# Refining a minibinder against tubulin-specific chaperone C

The target is the C-CAP/cofactor C-like domain of human tubulin-specific chaperone C. Its site spans several β-strands and nearby loops, offering an exposed strand edge, nonpolar side chains and a basic patch. All structures and binding effects described here are computed, not measured.

Target sequence: PKKAEGDLGPSWVCGFSNLESQVLEKRASELHQRDVLLTELSNCTVRLYGNPNTLRLTKAHSCKLLCGPVSTSVFLEDCSDCVLAVACQQLRIHSTKDTRIFLQVTSRAIVEDCSGIQFAPYTWSYPEIDKDFESSGLDRSKNNWNDVDDFNW

Starting minibinder, 73 residues: QPEIKAEIKYDKNGRPSSIRVSYYNNPSSEDDEDEEVAFPRGPMIRIVKVEPGEDAEALKRELVREAERRARR

Computed backbone of the complex, before any changes:
């Protein structure tokens, strides 16, 4: 795959970084079993059509992120004014504000040092999504999107 | 008829730290949201931090009023 200005790190890690006002995507062959890092994004739309192993979104502002099912964990930090669709086993959100999240999650989401967070069930779909959910191992019959642990230290 | 639940959460020192509001979203045709990320009709949760010195009960009342507007047809 072609390296772009925002591309990060070793071959098992993929993503985008340090971009502004872009529409970005990755497909299943780029995402399968990969750890995805999205960082330092402003006014970007990111569509990830596949099943990553993990997803980390940091320092994203005014972004839209639509992601296929993530096999293990999703971590958000230092984000604001974003809209996300994520499905995973475990979600942790830290230092994030004014963000809407369409969520499918196995374990209770953990929210710390956040404000203006809204949750609703995951509804994003694309033709291959069922196969990606199968490969992820996520149990779609159980969605604890509304069972959130909120910590404020 | 939609039910709104609002709850003040407290930190380990007993101070208000956040407010959780559960409500039913009833979107109108007047919402200017991208269809790909528009919240559908249905249940939602909102979490808002309470800043030090902020009146948590007043903030809770304001959040409930906002949720009532979102629940209206």
């Amino acid at each position: 795959p072609k390296k772009a200005e925002g591309d990060l790190g070793p071959s098992w890690v993929c993503g985008f970084s340090n971009l502004e006002s872009q529409v970005l995507e990755k497909r299943a062959s780029e995402l399968h079993q990969r750890d995805v890092l999205l960082t330092e994004l402003s006014n970007c739309t990111v569509r990830l059509y596949g099943n990553p192993n993990t997803l980390r979104l940091t320092k994203a502002h005014s972004c839209k992120l639509l992601c296929g099912p993530v096999s293990t964990s999703v971590f958000l930090e230092d984000c604001s004014d974003c809209v996300l669709a994520v499905a995973c086993q475990q979600l942790r959100i830290h230092s994030t504000k004014d963000t809407r999240i369409f969520l499918q999650v196995t374990s209770r989401a953990i929210v710390e040092d956040c404000s203006g967070i809204q949750f609703a069930p995951y509804t994003w779909s694309y033709p291959e999504i069922d196969k990606d959910f199968e490969s992820s191992g996520l149990d779609r019959s159980k969605n604890n999107w509304n069972d959130v642990d909120d910590f404020n230290w | 008829q939609p039910e709104i639940k609002a709850e003040i959460k407290y930190d380990k020192n007993g101070r208000p730290s956040s407010i959780r509001v559960s409500y039913y979203n009833n979107p109108s045709s007047e919402d200017d949201e991208d269809e790909e990320v528009a919240f559908p009709r249905g249940p939602m949760i909102r979490i808002v931090k309470v800043e030090p010195g902020e009146d948590a009960e007043a903030l809770k009342r304001e959040l409930v009023r906002e949720a009532e507007r979102r629940a209206r047809r």

Initially, the binder's third strand pairs with target G116, I117 and F119. Its second strand lies by the target's C-terminal stretch, and an acidic binder loop meets target R47 and K64. Each step modifies the reference, the best design so far, and is compared with it. Replacements are always in the binder.

## The paired strand and its neighbors

Step 1 is R20K+V48K. Binder R20 rests against target V148 and hydrogen-bonds to its backbone, while binder V48 grazes target S115 and G116. Predicted binding is reduced, and the starting design stays. K20 bonds to the backbone of target N146 instead, and K48 remains peripheral. The effects of the two replacements cannot be separated.

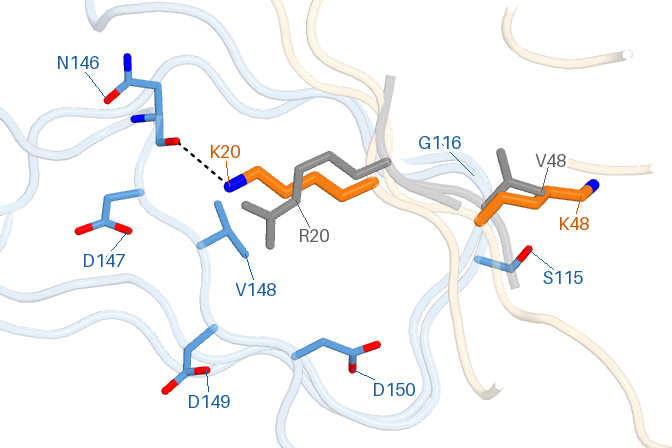
R20K+V48K near target S115, G116, N146 and V148, with old side chains gray, new ones orange and target residues blue. These views use one predicted model apiece and draw its polar contacts as dashes; some don't hold up in repeat predictions, and the text doesn't count them.

Step 2, I47L, changes an isoleucine that pairs with the backbone of target G116 and I117 and leans on F119 and V148. The result is a slight predicted loss, so it is set aside. Leucine preserves the pairing but contacts target V111 instead, suggesting that its different branching fits a little less well in this setting.

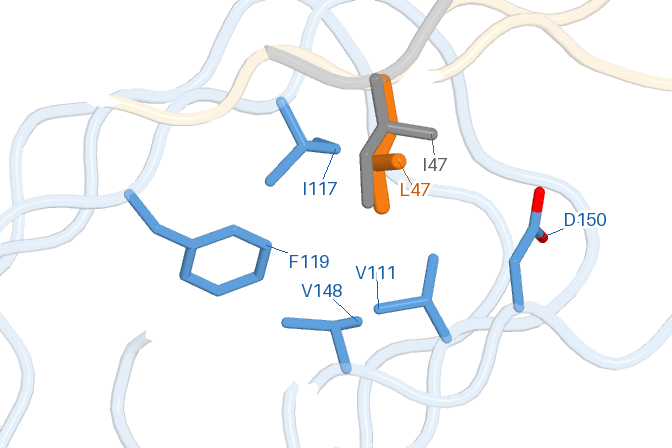
I47L among target V111, I117, F119 and V148.

Step 3 makes R46H, where arginine lies against target Q118. The modelled interface improves slightly, and H46 enters the reference. Histidine touches both G116 and Q118 of the target; a shorter side chain may sit more easily along this strand.

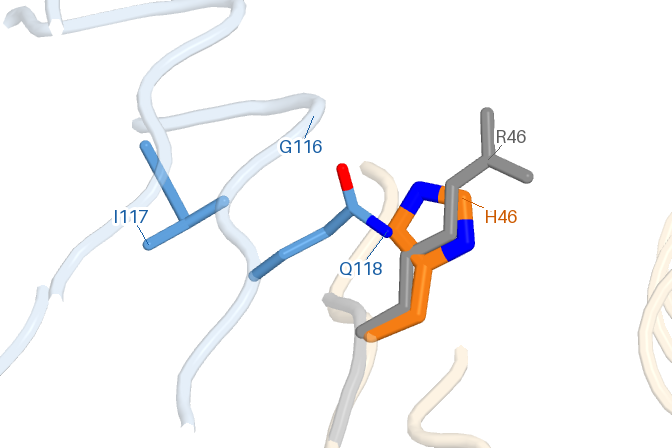
R46H beside target G116, I117 and Q118.

Step 4 combines K12F+I45T. Binder K12 contacts target W153, while I45 pairs with the backbone of target F119 and nestles among F119, W145 and N146. The calculation disfavors the combination, which is dropped. F12 finds no lasting partner, and T45 retains only the backbone bond. Small, polar threonine probably covers this partly aromatic patch poorly, although either replacement could contribute.

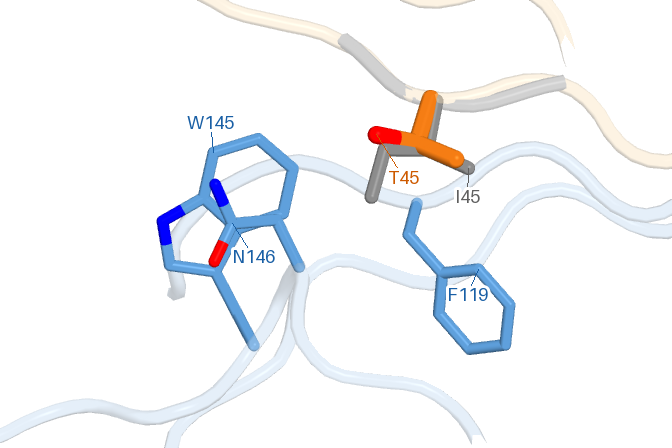
I45T with target F119, W145 and N146.

Step 5 is F39P+I47L. Binder F39 spreads over target R100, F102, Q118 and A120, and the I47 side chain meets target F119 and V148. A slight predicted gain carries both replacements forward. P39 touches only target R100, while L47 keeps its backbone bonds and reaches target V111 and D150. Since I47L alone is slightly disfavored in step 2, proline may help by restricting the loop, but it is not tested separately.

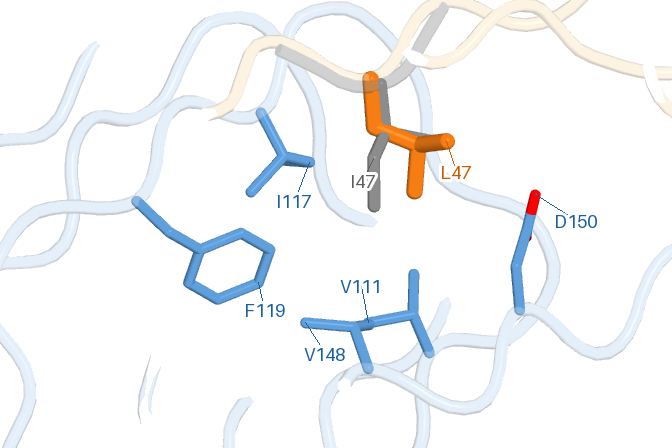
I47L near target V111, F119, V148 and D150.

## Across the binder's sheet

Step 6 introduces K9F+S17A+N25F. K9 brushes target D150, S17 sits against target N152, and N25 has no regular partner. Predicted binding is slightly improved, and all three are kept. Neither phenylalanine holds a target contact, and A17 only skims target N152. Binder V37 gains contacts with target L66, F102 and T123, but the edited positions offer no clear explanation.

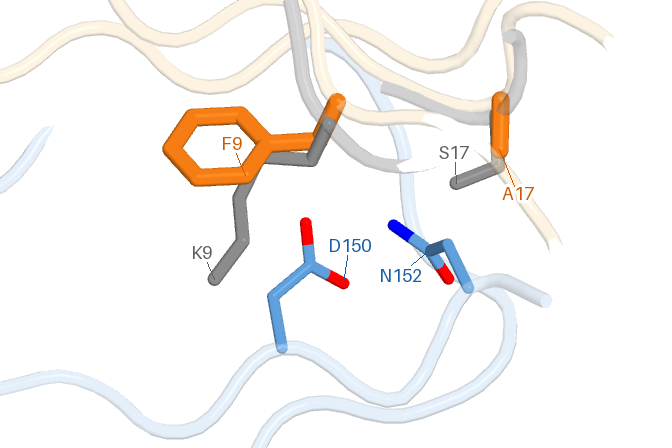
K9F and S17A beside target D150 and N152.

Step 7 is S22D+H46T. S22 makes no persistent contact, whereas H46 lies on target G116 and Q118. The calculation slightly favors the pair, which joins the reference. D22 is likewise unengaged, and T46 lightly touches target I117 and Q118. Elsewhere, binder Y23 regains a hydrogen bond to target Q118. Threonine's preference for β-strands might contribute, though its effect is not isolated.

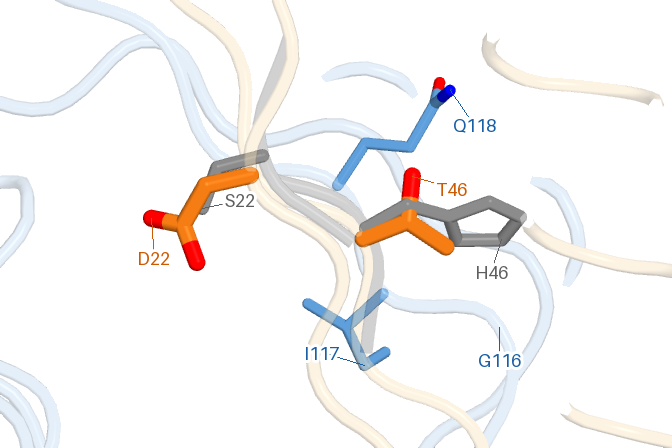
S22D+H46T with target G116, I117 and Q118.

## The loop and the face around target F102

Step 8 makes V37F+M44F+T46H. V37 rests on target K64 and V83, M44 meets target Q118, and T46 grazes target I117 and Q118. Predicted binding is essentially unchanged, so the reference stands. F37 adds target L66, F44 shifts to target R100, F102 and A120, and H46 contacts target G116 and Q118. Lost polar interactions, including the salt bridge from binder D34 to target K64, may offset the extra packing.

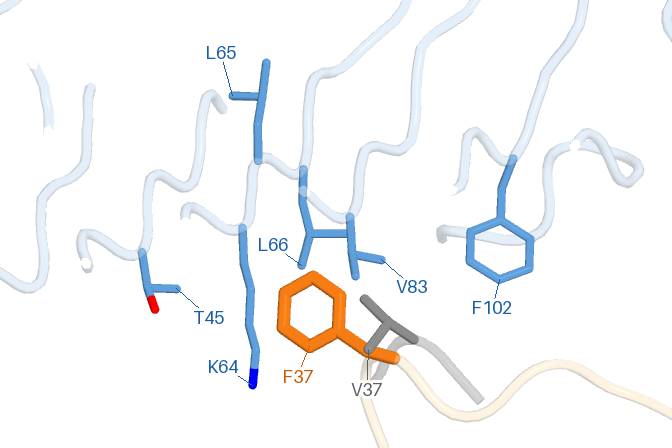
V37F among target K64, L66 and V83.

Step 9 tries V37R+P39F+M44F. Beforehand, V37 contacts target K64 and V83, P39 covers target R100 and F102, and M44 touches target Q118. The modelled interface deteriorates sharply, and nothing is retained. Both phenylalanines find nonpolar partners, but R37 merely brushes target T123, and binder E36 loses its salt bridges to target R47 and K64. A positive charge beside this basic patch plausibly displaces the loop, though the bulky rings may share responsibility.

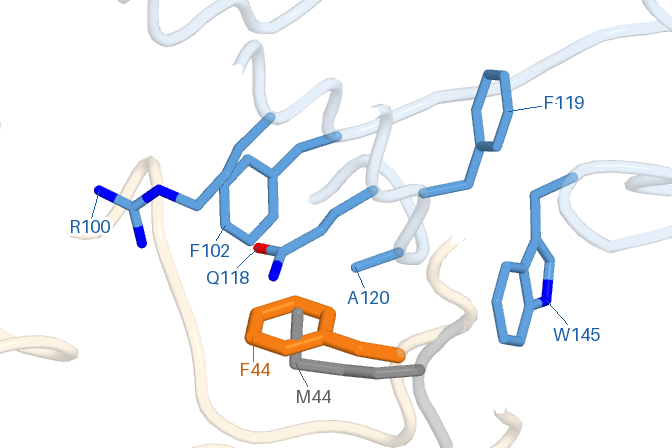
M44F near target R100, F102, Q118 and A120.

## The second strand and the loop before it

Step 10, Y23L, replaces a tyrosine hydrogen-bonded to target Q118. This is expected to hurt binding, so tyrosine stays. Leucine makes no sustained target contact, probably because it lacks tyrosine's reach and hydroxyl group.

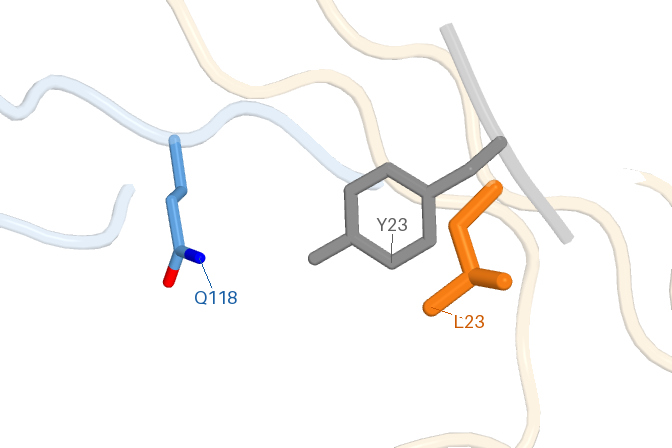
Y23L and target Q118.

Step 11 makes S18Y at a serine with no stable target contact in the reference. Predicted binding is about the same, and serine remains. Tyrosine settles against target D150 and W153, but binder V37 leaves target K64 and V83, so the changes may cancel.

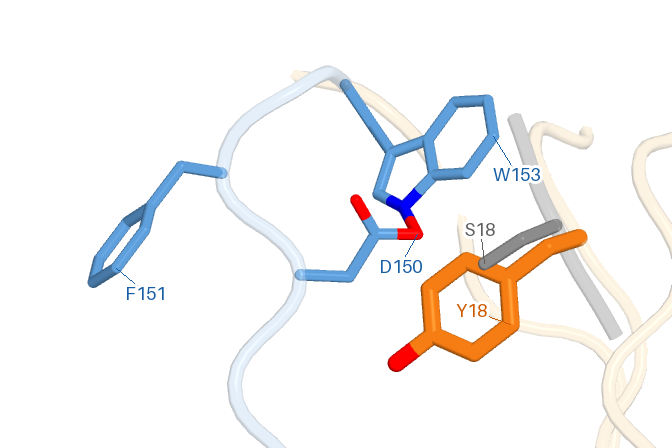
S18Y beside target D150, F151 and W153.

Step 12 is K12V, at the lysine lying against target W153. The modelled interface probably deteriorates, and the reference is kept. Valine has no lasting partner and may be too short to reach the ring that lysine's long chain can touch.

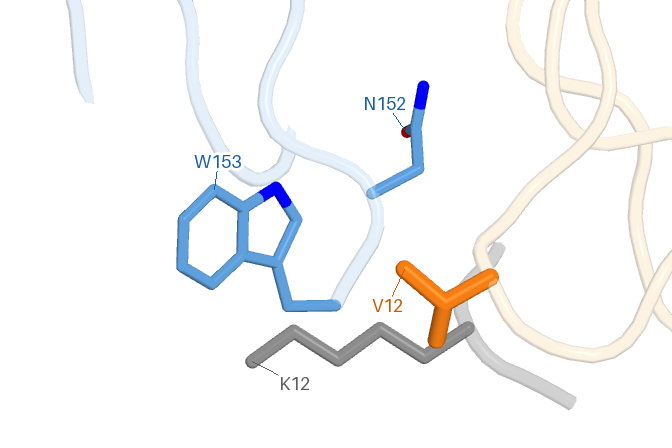
K12V near target N152 and W153.

## The surface around target F119

Step 13 combines R20L+I45V+L47V. R20 now hydrogen-bonds to the backbone of target N146. Binder I45 and L47 pair with the target strand and both touch its F119, with I45 also meeting target W145 and N146. The predicted loss is large, and the design is discarded. The binder cannot be placed reliably, so there are no new contacts to interpret. Removing a hydrogen bond while shortening both strand side chains may leave too little anchorage.

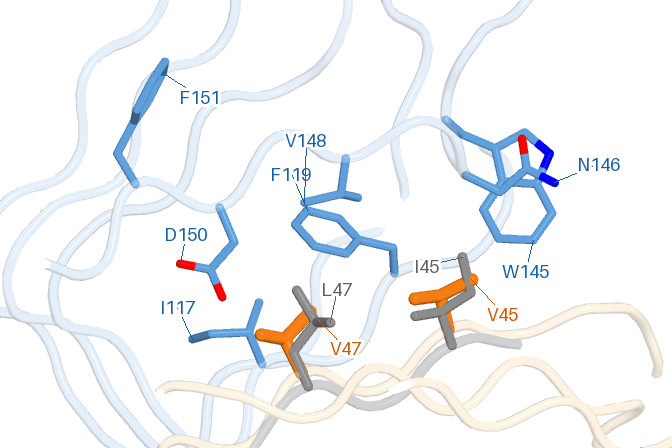
I45V and L47V with target I117, F119, W145 and N146.

Step 14 is I45M, at the isoleucine seated among target F119, W145 and N146. Predicted binding is improved, and methionine is adopted. It keeps the backbone bond to target F119 and contacts F119, N146 and now V148, giving up W145. Its longer, flexible chain probably follows this surface better. Binder K12 loses touch with target W153, so that contact appears dispensable here.

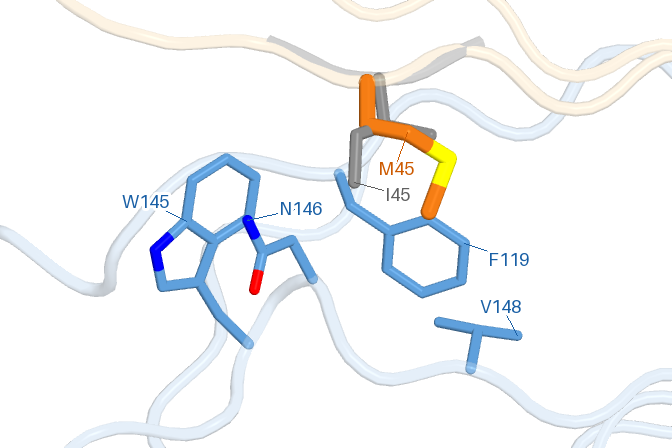
I45M among target F119, W145, N146 and V148.

## The whole interface

The best design comes from step 14 and carries K9F+S17A+S22D+N25F+F39P+I45M+R46T+I47L. It shows a large predicted gain over the start, and its interface is modelled with confidence.

Final sequence: QPEIKAEIFYDKNGRPASIRVDYYFNPSSEDDEDEEVAPPRGPMMTLVKVEPGEDAEALKRELVREAERRARR

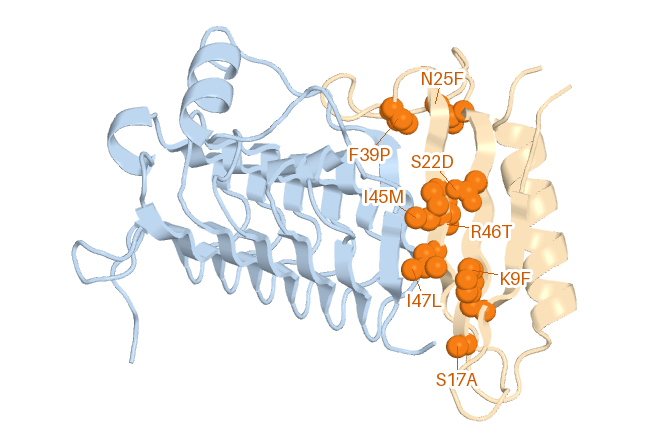
The final complex, with the target pale blue, the binder pale orange and side chains that differ from the start as orange spheres.

The predictions favor a binder strand whose positions 45 and 47 pair with the backbone of target F119, I117 and G116. Position 45 suits a long nonpolar side chain, with methionine the clearest single gain. Position 47 accepts isoleucine or leucine, and position 46 slightly prefers something shorter than arginine.

In the favored loop, binder E33, D34 and E36 meet target R100, K64 and R47 through salt bridges, while V37 and P39 supply compact packing. The calculation also supports keeping binder Y23 and, less certainly, R20 and K12.

Designs that shrink position 45 or put arginine at 37 are disfavored, although that evidence comes from combined replacements. Adding aromatic bulk at binder positions 18, 37 or 44 creates contacts without a predicted gain in the designs tried.